The starting design is a 93-residue minibinder that lays its second and third helices against ribosome-binding factor A from a candidate division Zixibacteria bacterium.

Target sequence: MKNFNRTDRVKAQMIRDISEYFDTELADKIKGMVTITYVKLSKDLRYASVYFSYLGEEVNRESVYSFMDRHKNNVRAYLGKVMKIRHIPEIIFKFDPSIEEGIRIEQLLHEINNDKRE

Starting design: DEGKEILRKFEEVLKEVEESKNPNKISPEGRAGVAVLLEELAPYTEKKIESASREKRIRYRRMFREIVLAAKNAKNKKELREVRELMKEFISQ

The predicted pose of the binder on its target:
């Protein structure tokens, strides 16, 4: 029997609250589409690695990383106001490359299918 | 219309997934196809946001986020059909 535990509830709530703050306060300050996709909590619950995807027509990953990092403490302060938990983890933003990995897989599958057709 | 074309391509991905042997899993080909479509949806969304009021920009970003998360977390064909419905609603805006 596997329980949906409190850690999973905290992660899900963090995704929702971080995304709300970003969409209302931060998103208009950058180009491209940032999506918070998942959260990893450290064992001691002191740190949260917050993963994001970044998609758009012309995007600069270094600029977006710098932007997210500059605002991490504002994000944490917001979470303190809305989450009603005793200790809010420190925020570490990280890139989620999974969508780009899917595109690469699609390209490889295209090549295999072309080879089979000969 | 760019949005309708993206939706048509998503329908093609769904058809291929529905033809797969395991109805409770999404094939790697299906996952890859979804990823390409998310990459196409992002610039489409940027265009919608450029001319939108602040309230609409927030709404469009929220809708885009729902699509991305639903697509990434989808485990089976039923959940991919739910992503299609989110895309239909978004594109109709």
């Amino acid at each position: 029997m596997k329980n949906f535990n409190r850690t999973d509830r905290v992660k899900a709530q963090m995704i929702r609250d971080i995304s709300e703050y970003f969409d209302t306060e931060l998103a208009d300050k950058i180009k491209g589409m940032v999506t918070i996709t998942y959260v990893k909590l450290s064992k001691d619950l002191r740190y949260a690695s917050v993963y994001f995807s970044y998609l758009g027509e012309e995007v600069n990953r270094e600029s977006v990383y710098s932007f997210m990092d500059r605002h991490k403490n504002n994000v944490r302060a917001y979470l303190g106001k809305v989450m009603k938990i005793r200790h809010i983890p420190e925020i570490i933003f990280k890139f989620d490359p999974s969508i780009e990995e899917g595109i690469r897989i699609e390209q490889l599958l295209h090549e295999i299918n072309n080879d089979k057709r000969e | 219309d760019e949005g309708k074309e993206i939706l048509r391509k998503f329908e093609e991905v769904l058809k291929e997934v529905e033809e797969s042997k395991n109805p409770n899993k999404i094939s790697p080909e299906g996952r890859a196809g979804v990823a390409v479509l998310l990459e196409e949806l992002a610039p489409y969304t940027e265009k919608k946001i450029e001319s939108a009021s602040r309230e609409k920009r927030i709404r469009y970003r929220r809708m885009f986020r729902e699509i991305v998360l639903a697509a990434k977390n989808a485990k089976n064909k039923k959940e991919l059909r739910e992503v299609r419905e989110l895309m239909k609603e978004f594109i109709s805006q």

Binder helix 2 runs along the target helix bearing I99, G102 and I103, then reaches target M33 and L55 on neighbouring strands. Binder helix 3 crosses target T35 and T37 and presents several arginines to an acidic target helix carrying E20, D23 and D28.

Every structure and every change in binding here is a prediction, with nothing measured. Each candidate is compared with the template, meaning the best design so far.

## Candidate 1: A42I+E46S

Binder A42 sits against target M33 and L55, while binder E46 lies over target G32 and M33 and hydrogen bonds to the target backbone at G32 and E57. With A42I+E46S, computed binding goes down sharply. Isoleucine keeps only the target L55 contact, and serine makes neither hydrogen bond. Serine is probably too short to reach, though extra bulk at position 42 may also hurt.

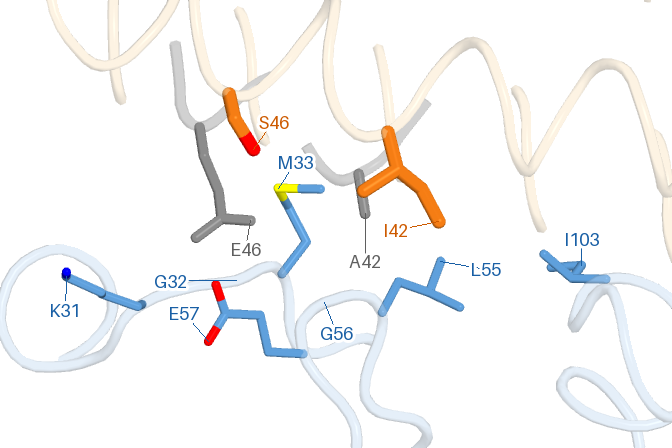
A42I+E46S near target G32, M33, L55 and E57, with old side chains gray, new ones orange and target residues blue. Each close-up shows one of several predicted models, with close polar atoms joined by dashes; the text goes by what most predictions agree on, which may be fewer bonds.

## Candidate 2: E29K+R54S

These replacements remove binder E29, which touches target L109, and binder R54, which hydrogen bonds to the backbone of target T24. The pair is predicted to be tolerated, and the template stays. Neither new residue holds a contact, and binder R57 loses its salt bridge to target D28, suggesting that these interactions contribute little.

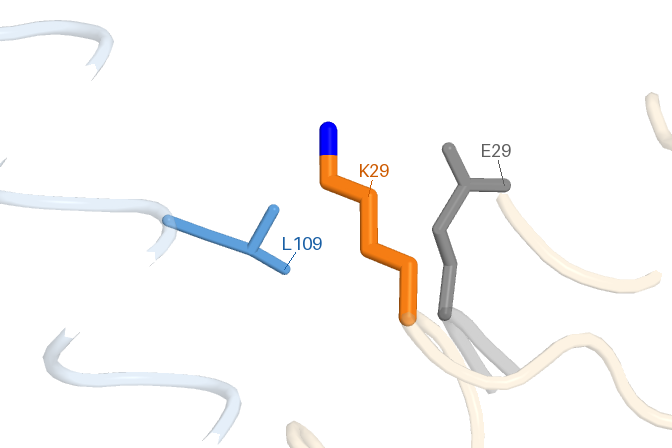
E29K beside target L109.

## Candidate 3: A32G+S51T

Binder A32 rests against target I105 and E106, whereas binder S51 has no lasting contact. Computed binding is about level after A32G+S51T, which is not kept. Glycine only grazes target G102 and E106, and threonine stays out of the interface. The alanine methyl group appears dispensable.

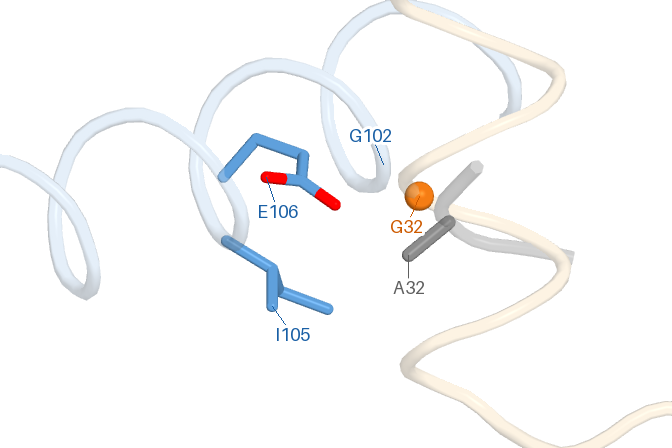
A32G facing target G102, I105 and E106.

## Candidate 4: A32H+R61V

The same alanine becomes histidine, and valine replaces binder R61, which lies against target D23 and A27 and forms a salt bridge with D28. The predicted effect is strongly negative. The binder cannot be placed reliably, so its new contacts are unknown. Losing a long, positive side chain beside the acidic helix is a plausible cause, as is crowding by histidine.

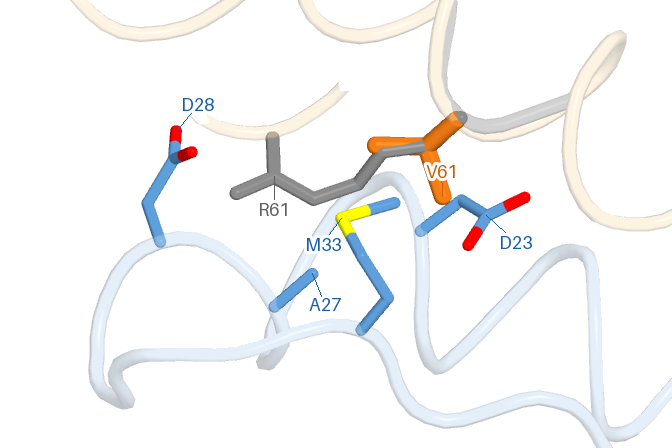
R61V laid onto the template's pose, near target D23, A27, D28 and M33.

## Candidate 5: G33A+R65N

Binder G33 brushes target E106. Binder R65 contacts target S19 and T35 and forms a salt bridge with D23. G33A+R65N is predicted to be advantageous and becomes the template.

Asparagine trades the salt bridge for hydrogen bonds to target D23 and T35, while still resting against that threonine. A short amide may link the target's helix and strand with less flexibility to lose than arginine. The new alanine has no stable target contact but could steady helix 2, since alanine favors helices more than glycine does. Either replacement could account for the gain.

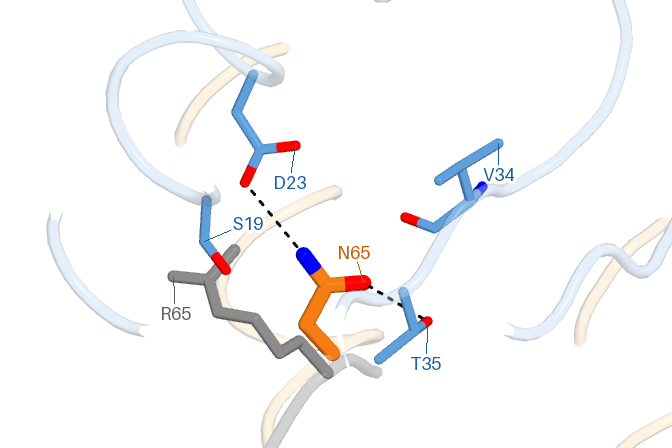
R65N among target S19, D23, V34 and T35.

## Candidate 6: E46N+R57H

This pair alters binder E46, with its bonds to the target backbone, and binder R57, a salt-bridge partner of target D28. It is far inferior by the score. Asparagine touches target M33 without making the backbone bonds, and histidine scarcely reaches target D28. Because candidate 2 lost the same salt bridge without evident cost, shortening position 46 is the likelier problem.

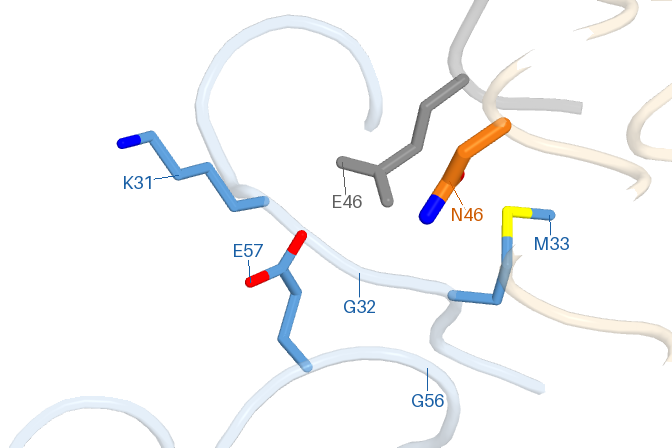
E46N beside target G32, M33 and E57.

## Candidate 7: R31W+P43D

Both replacements fall in binder helix 2, where R31 has no persistent partner and P43 touches target E57. Computed binding goes up, and R31W+P43D joins the template.

Tryptophan lies against target S98 and I99 and hydrogen bonds to the S98 backbone. Its ring offers both a broad nonpolar face and a hydrogen-bond donor, which seems to suit this spot. Aspartate makes no lasting contact, but removing a proline may make the helix more regular. The two contributions cannot be separated.

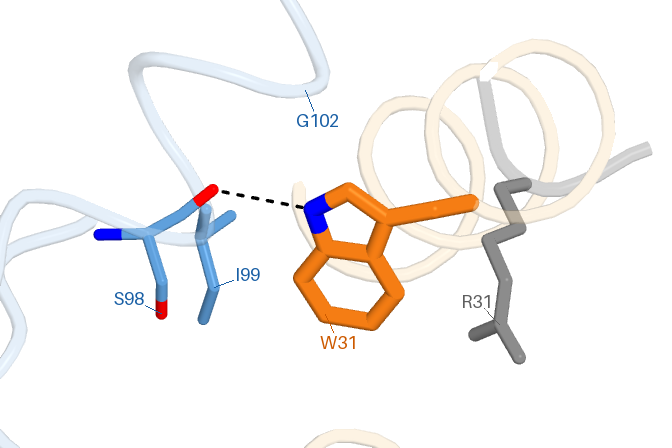
R31W next to target S98, I99 and G102.

## Candidate 8: T45M+R61A

Binder T45 touches target M33, and binder R61 pairs with target D28. T45M+R61A is predicted to be severely damaging, and no dependable bound arrangement emerges. As in candidate 4, loss of the arginine is a reasonable suspect, although methionine might also crowd target M33.

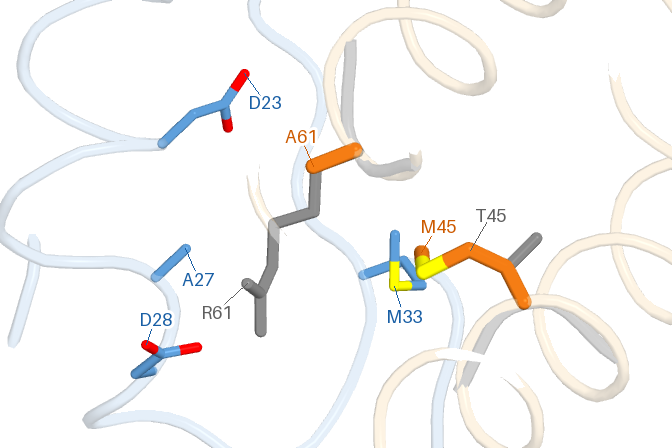
T45M+R61A laid onto the template's pose, with target D23, A27, D28 and M33.

## Candidate 9: A32I+E46A

Binder A32 meets target I105 and E106, and in the current template binder E46 hydrogen bonds to the backbone of target G32. After A32I+E46A, computed binding drops steeply. Isoleucine keeps its predecessor's neighbours, but alanine at 46 loses touch with the target, and binder W31 lets go of target S98. The missing backbone bonds toward both ends of helix 2 may explain the fall.

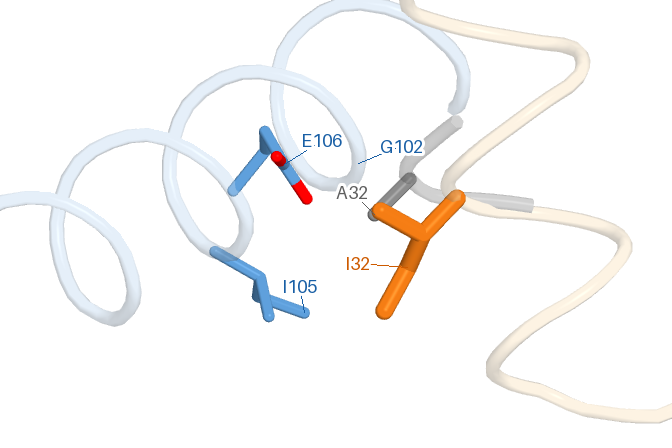
A32I alongside target G102, I105 and E106.

## Candidate 10: A32G+E39K

Glycine again replaces binder A32 beside target I105 and E106, now with a charge reversal at binder E39, which touches target I103. The predicted effect is neutral, leaving the template unchanged. Glycine makes only glancing contact, while lysine reaches target L55 and G56 as well as I103. Position 39 apparently does not need a negative charge.

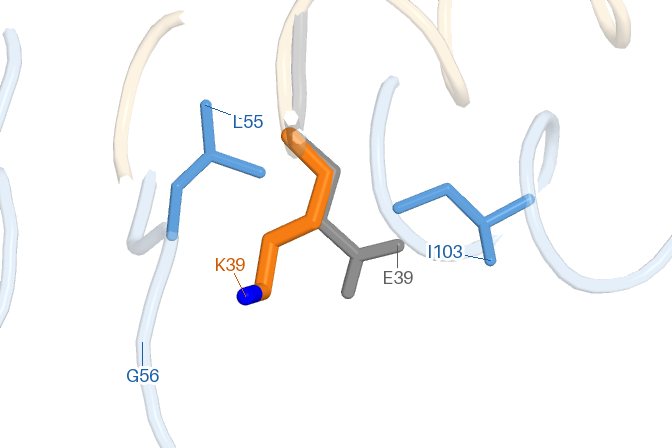
E39K near target L55, G56 and I103.

## Candidate 11: F64L+L69I

On binder helix 3, F64 leans against target M33 and L69 against target T37. F64L+L69I is inferior by the score. Leucine still meets target M33, while isoleucine shifts to target T35. Both changes are conservative, but leucine may cover methionine less well than an aromatic ring, and branched isoleucine may fit the helix less comfortably.

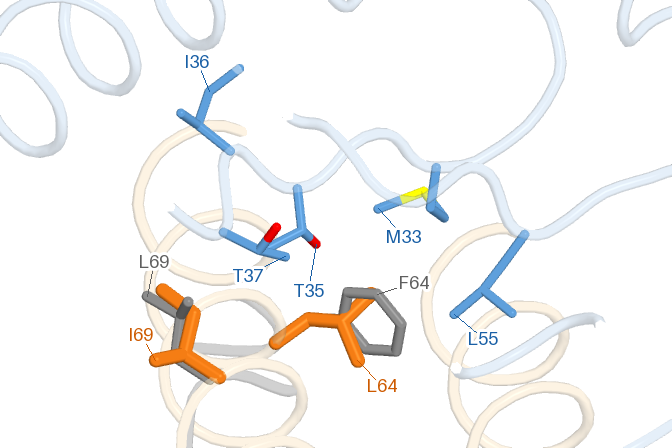
F64L+L69I with target M33, T35, T37 and L55.

## Candidate 12: A35R+F64V

Binder A35 nestles against target I99 and G102, and binder F64 covers target M33. The predicted effect of A35R+F64V is large and negative. Arginine contacts target I99 and I103, valine retains target M33, and binder E29 and W31 lose target L109 and S98 respectively. A large residue facing the target's glycine may push the helices apart, while valine probably replaces the ring poorly.

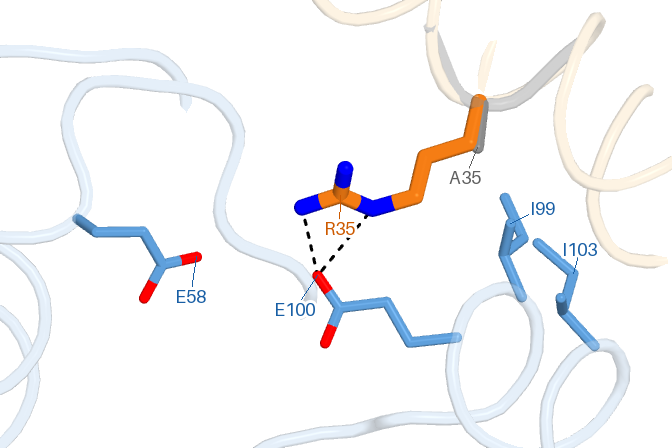
A35R with the old binder laid onto the new pose, near target E58, I99, E100 and I103.

## Candidate 13: L38V+R61Q

Valine replaces binder L38, a neighbour of target I99, and glutamine replaces binder R61 opposite target D28. Computed binding goes far down, and the binder's placement becomes uncertain. Glutamine is polar but uncharged, so polarity alone may be insufficient at 61. Shortening position 38 could contribute too.

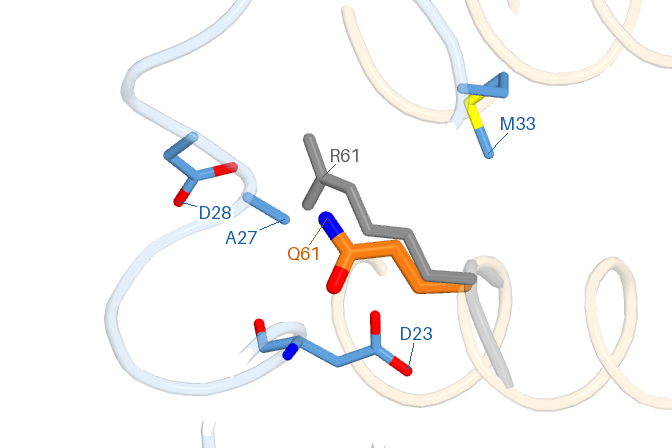
R61Q laid onto the template's pose, beside target D23, A27 and D28.

## Candidate 14: E39V+E46K

Two binder glutamates change here: E39, against target I103, and E46, bonded to the backbone of target G32. E39V+E46K is predicted to be damaging. Valine keeps target I103, while lysine touches target M33 and gains a salt bridge to target E57. That new pairing seemingly does not make up for the lost backbone bond, though valine may share the cost.

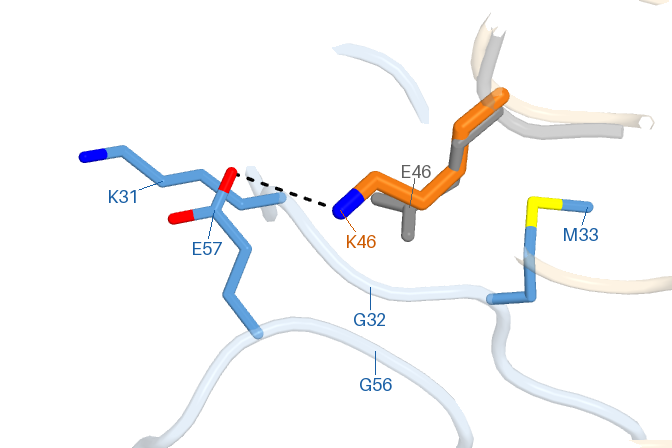
E46K among target G32, M33 and E57.

## Candidate 15: A42Y+R61K

Tyrosine takes the place of binder A42, by target M33 and L55, and lysine that of binder R61, by target D23, A27 and D28. The candidate is markedly inferior by the score. Tyrosine spreads onto target G32 and G56 as well, while binder E46 loses its hold on target G32 and M33, suggesting that the ring displaces it. Lysine hydrogen bonds to the backbone of target A27 but misses the D28 salt bridge despite its positive charge.

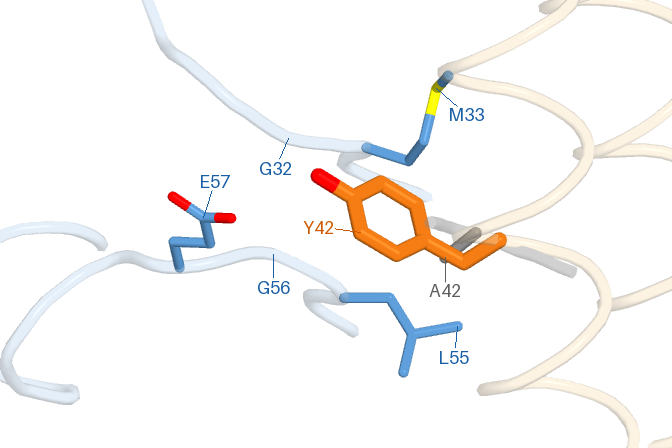
A42Y with target G32, M33, L55 and G56.

## Candidate 16: A32G+A35I

Binder A32 faces target I105 and E106, and binder A35 faces target I99 and G102. A32G+A35I sends computed binding down. Glycine skims target E106, isoleucine meets target G102 and I103, and binder E29 and W31 lose the same contacts as in candidate 12. Since A32G was tolerated in earlier pairs, bulk at 35 is the more probable cause.

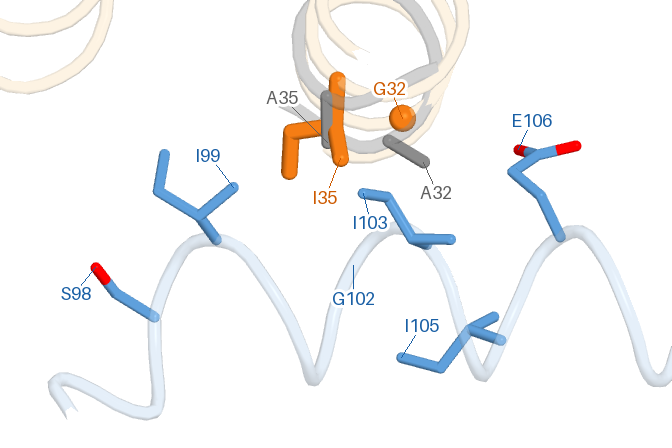
A32G+A35I along target I99, G102, I103 and E106.

## Candidate 17: R62H+V68Q

Binder R62 forms a salt bridge with target E20, and binder V68 rests on target T35. R62H+V68Q is predicted to be highly damaging. There is no trustworthy bound structure from which to read contacts. Histidine, shorter and mostly neutral, may forfeit the salt bridge, and glutamine may be ill suited to valine's compact site.

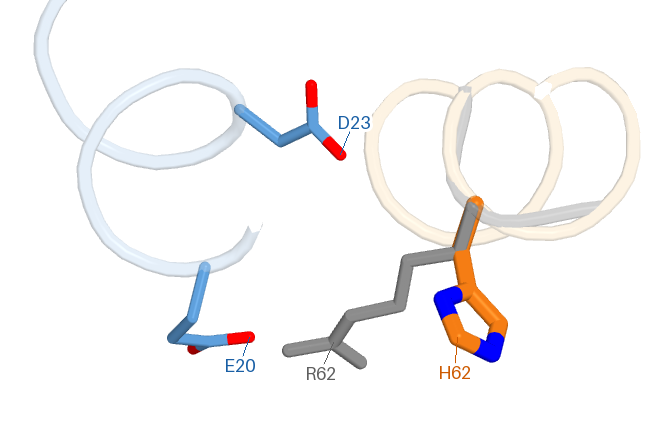
R62H laid onto the template's pose, near target E20 and D23.

## Candidate 18: A32S+F64Y

Each replacement adds a hydroxyl group, one to binder A32 by target I105 and E106, the other to binder F64 by target M33. Computed binding falls substantially. Serine keeps only target E106 and tyrosine stays on target M33, while binder W31 and V36 lose some packing. These modest shifts do not readily explain so large a drop, though burying an unpaired hydroxyl could be costly.

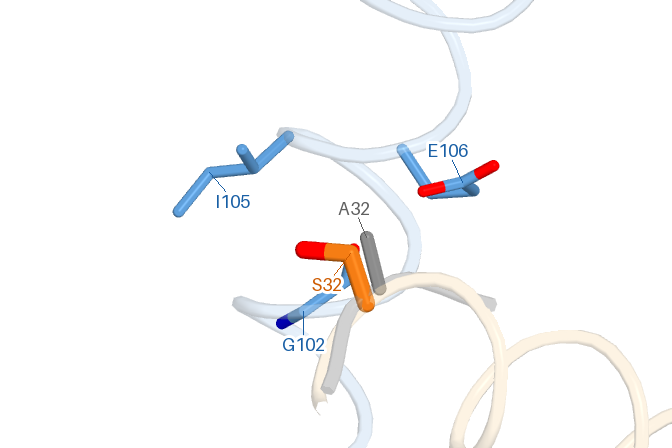
A32S beside target G102, I105 and E106.

## Candidate 19: E39Y+E46Q

Binder E39, next to target I103, becomes tyrosine, and binder E46, over target G32 and M33, becomes glutamine. The pair is predicted to be tolerated but brings no clear gain, so the template stands. Tyrosine adds contacts with target L55 and I99, and glutamine preserves the bond to the target G32 backbone. Position 46 therefore seems to need the reach and hydrogen bonding of glutamate more than its charge.

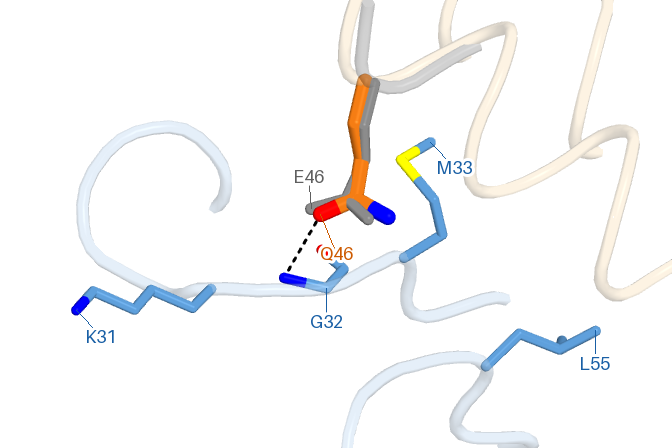
E46Q near target K31, G32, M33 and L55.

## The resulting design

The best design overall carries R31W+G33A+P43D+R65N, from candidates 5 and 7. It is predicted to bind better than the start, and its interface is modelled with confidence.

Final sequence: DEGKEILRKFEEVLKEVEESKNPNKISPEGWAAVAVLLEELADYTEKKIESASREKRIRYRRMFNEIVLAAKNAKNKKELREVRELMKEFISQ

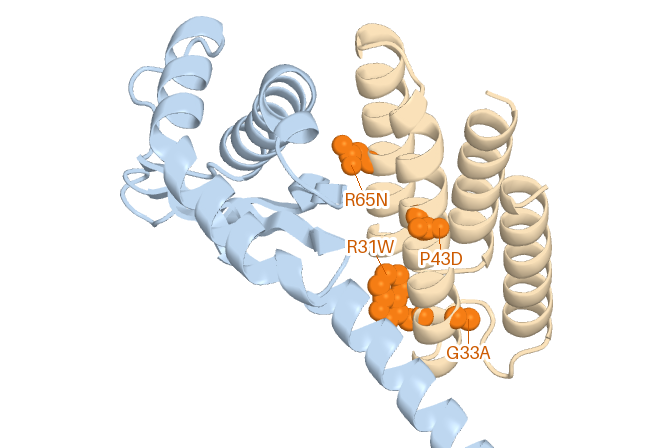
The whole final complex, with the target pale blue, the binder pale orange and side chains that differ from the start as orange spheres.

## What this target wants

Replacements came in pairs, so preferences at single positions are inferences. On binder helix 2, the predictions favor small residues at 35 and 42, where the target lies close, and glutamate or glutamine at 46 to reach the backbone of target G32. They also favor tryptophan at 31 against target S98 and I99, alongside removal of the binder's glycine at 33 and proline at 43. Position 32 accepts alanine or glycine, and 39 accepts lysine or tyrosine, with no evident reward for their extra contacts.

On binder helix 3, the predictions favor arginine at 61 facing target D28, phenylalanine at 64 on target M33, and asparagine at 65 linking target D23 and T35. Binder R62 and V68 are best left in place, whereas positions 29, 51 and 54 appear permissive. The changes to avoid, by these predictions, are replacing binder R61 or F64, enlarging A35 or A42, and giving up the backbone hydrogen bond made by position 46.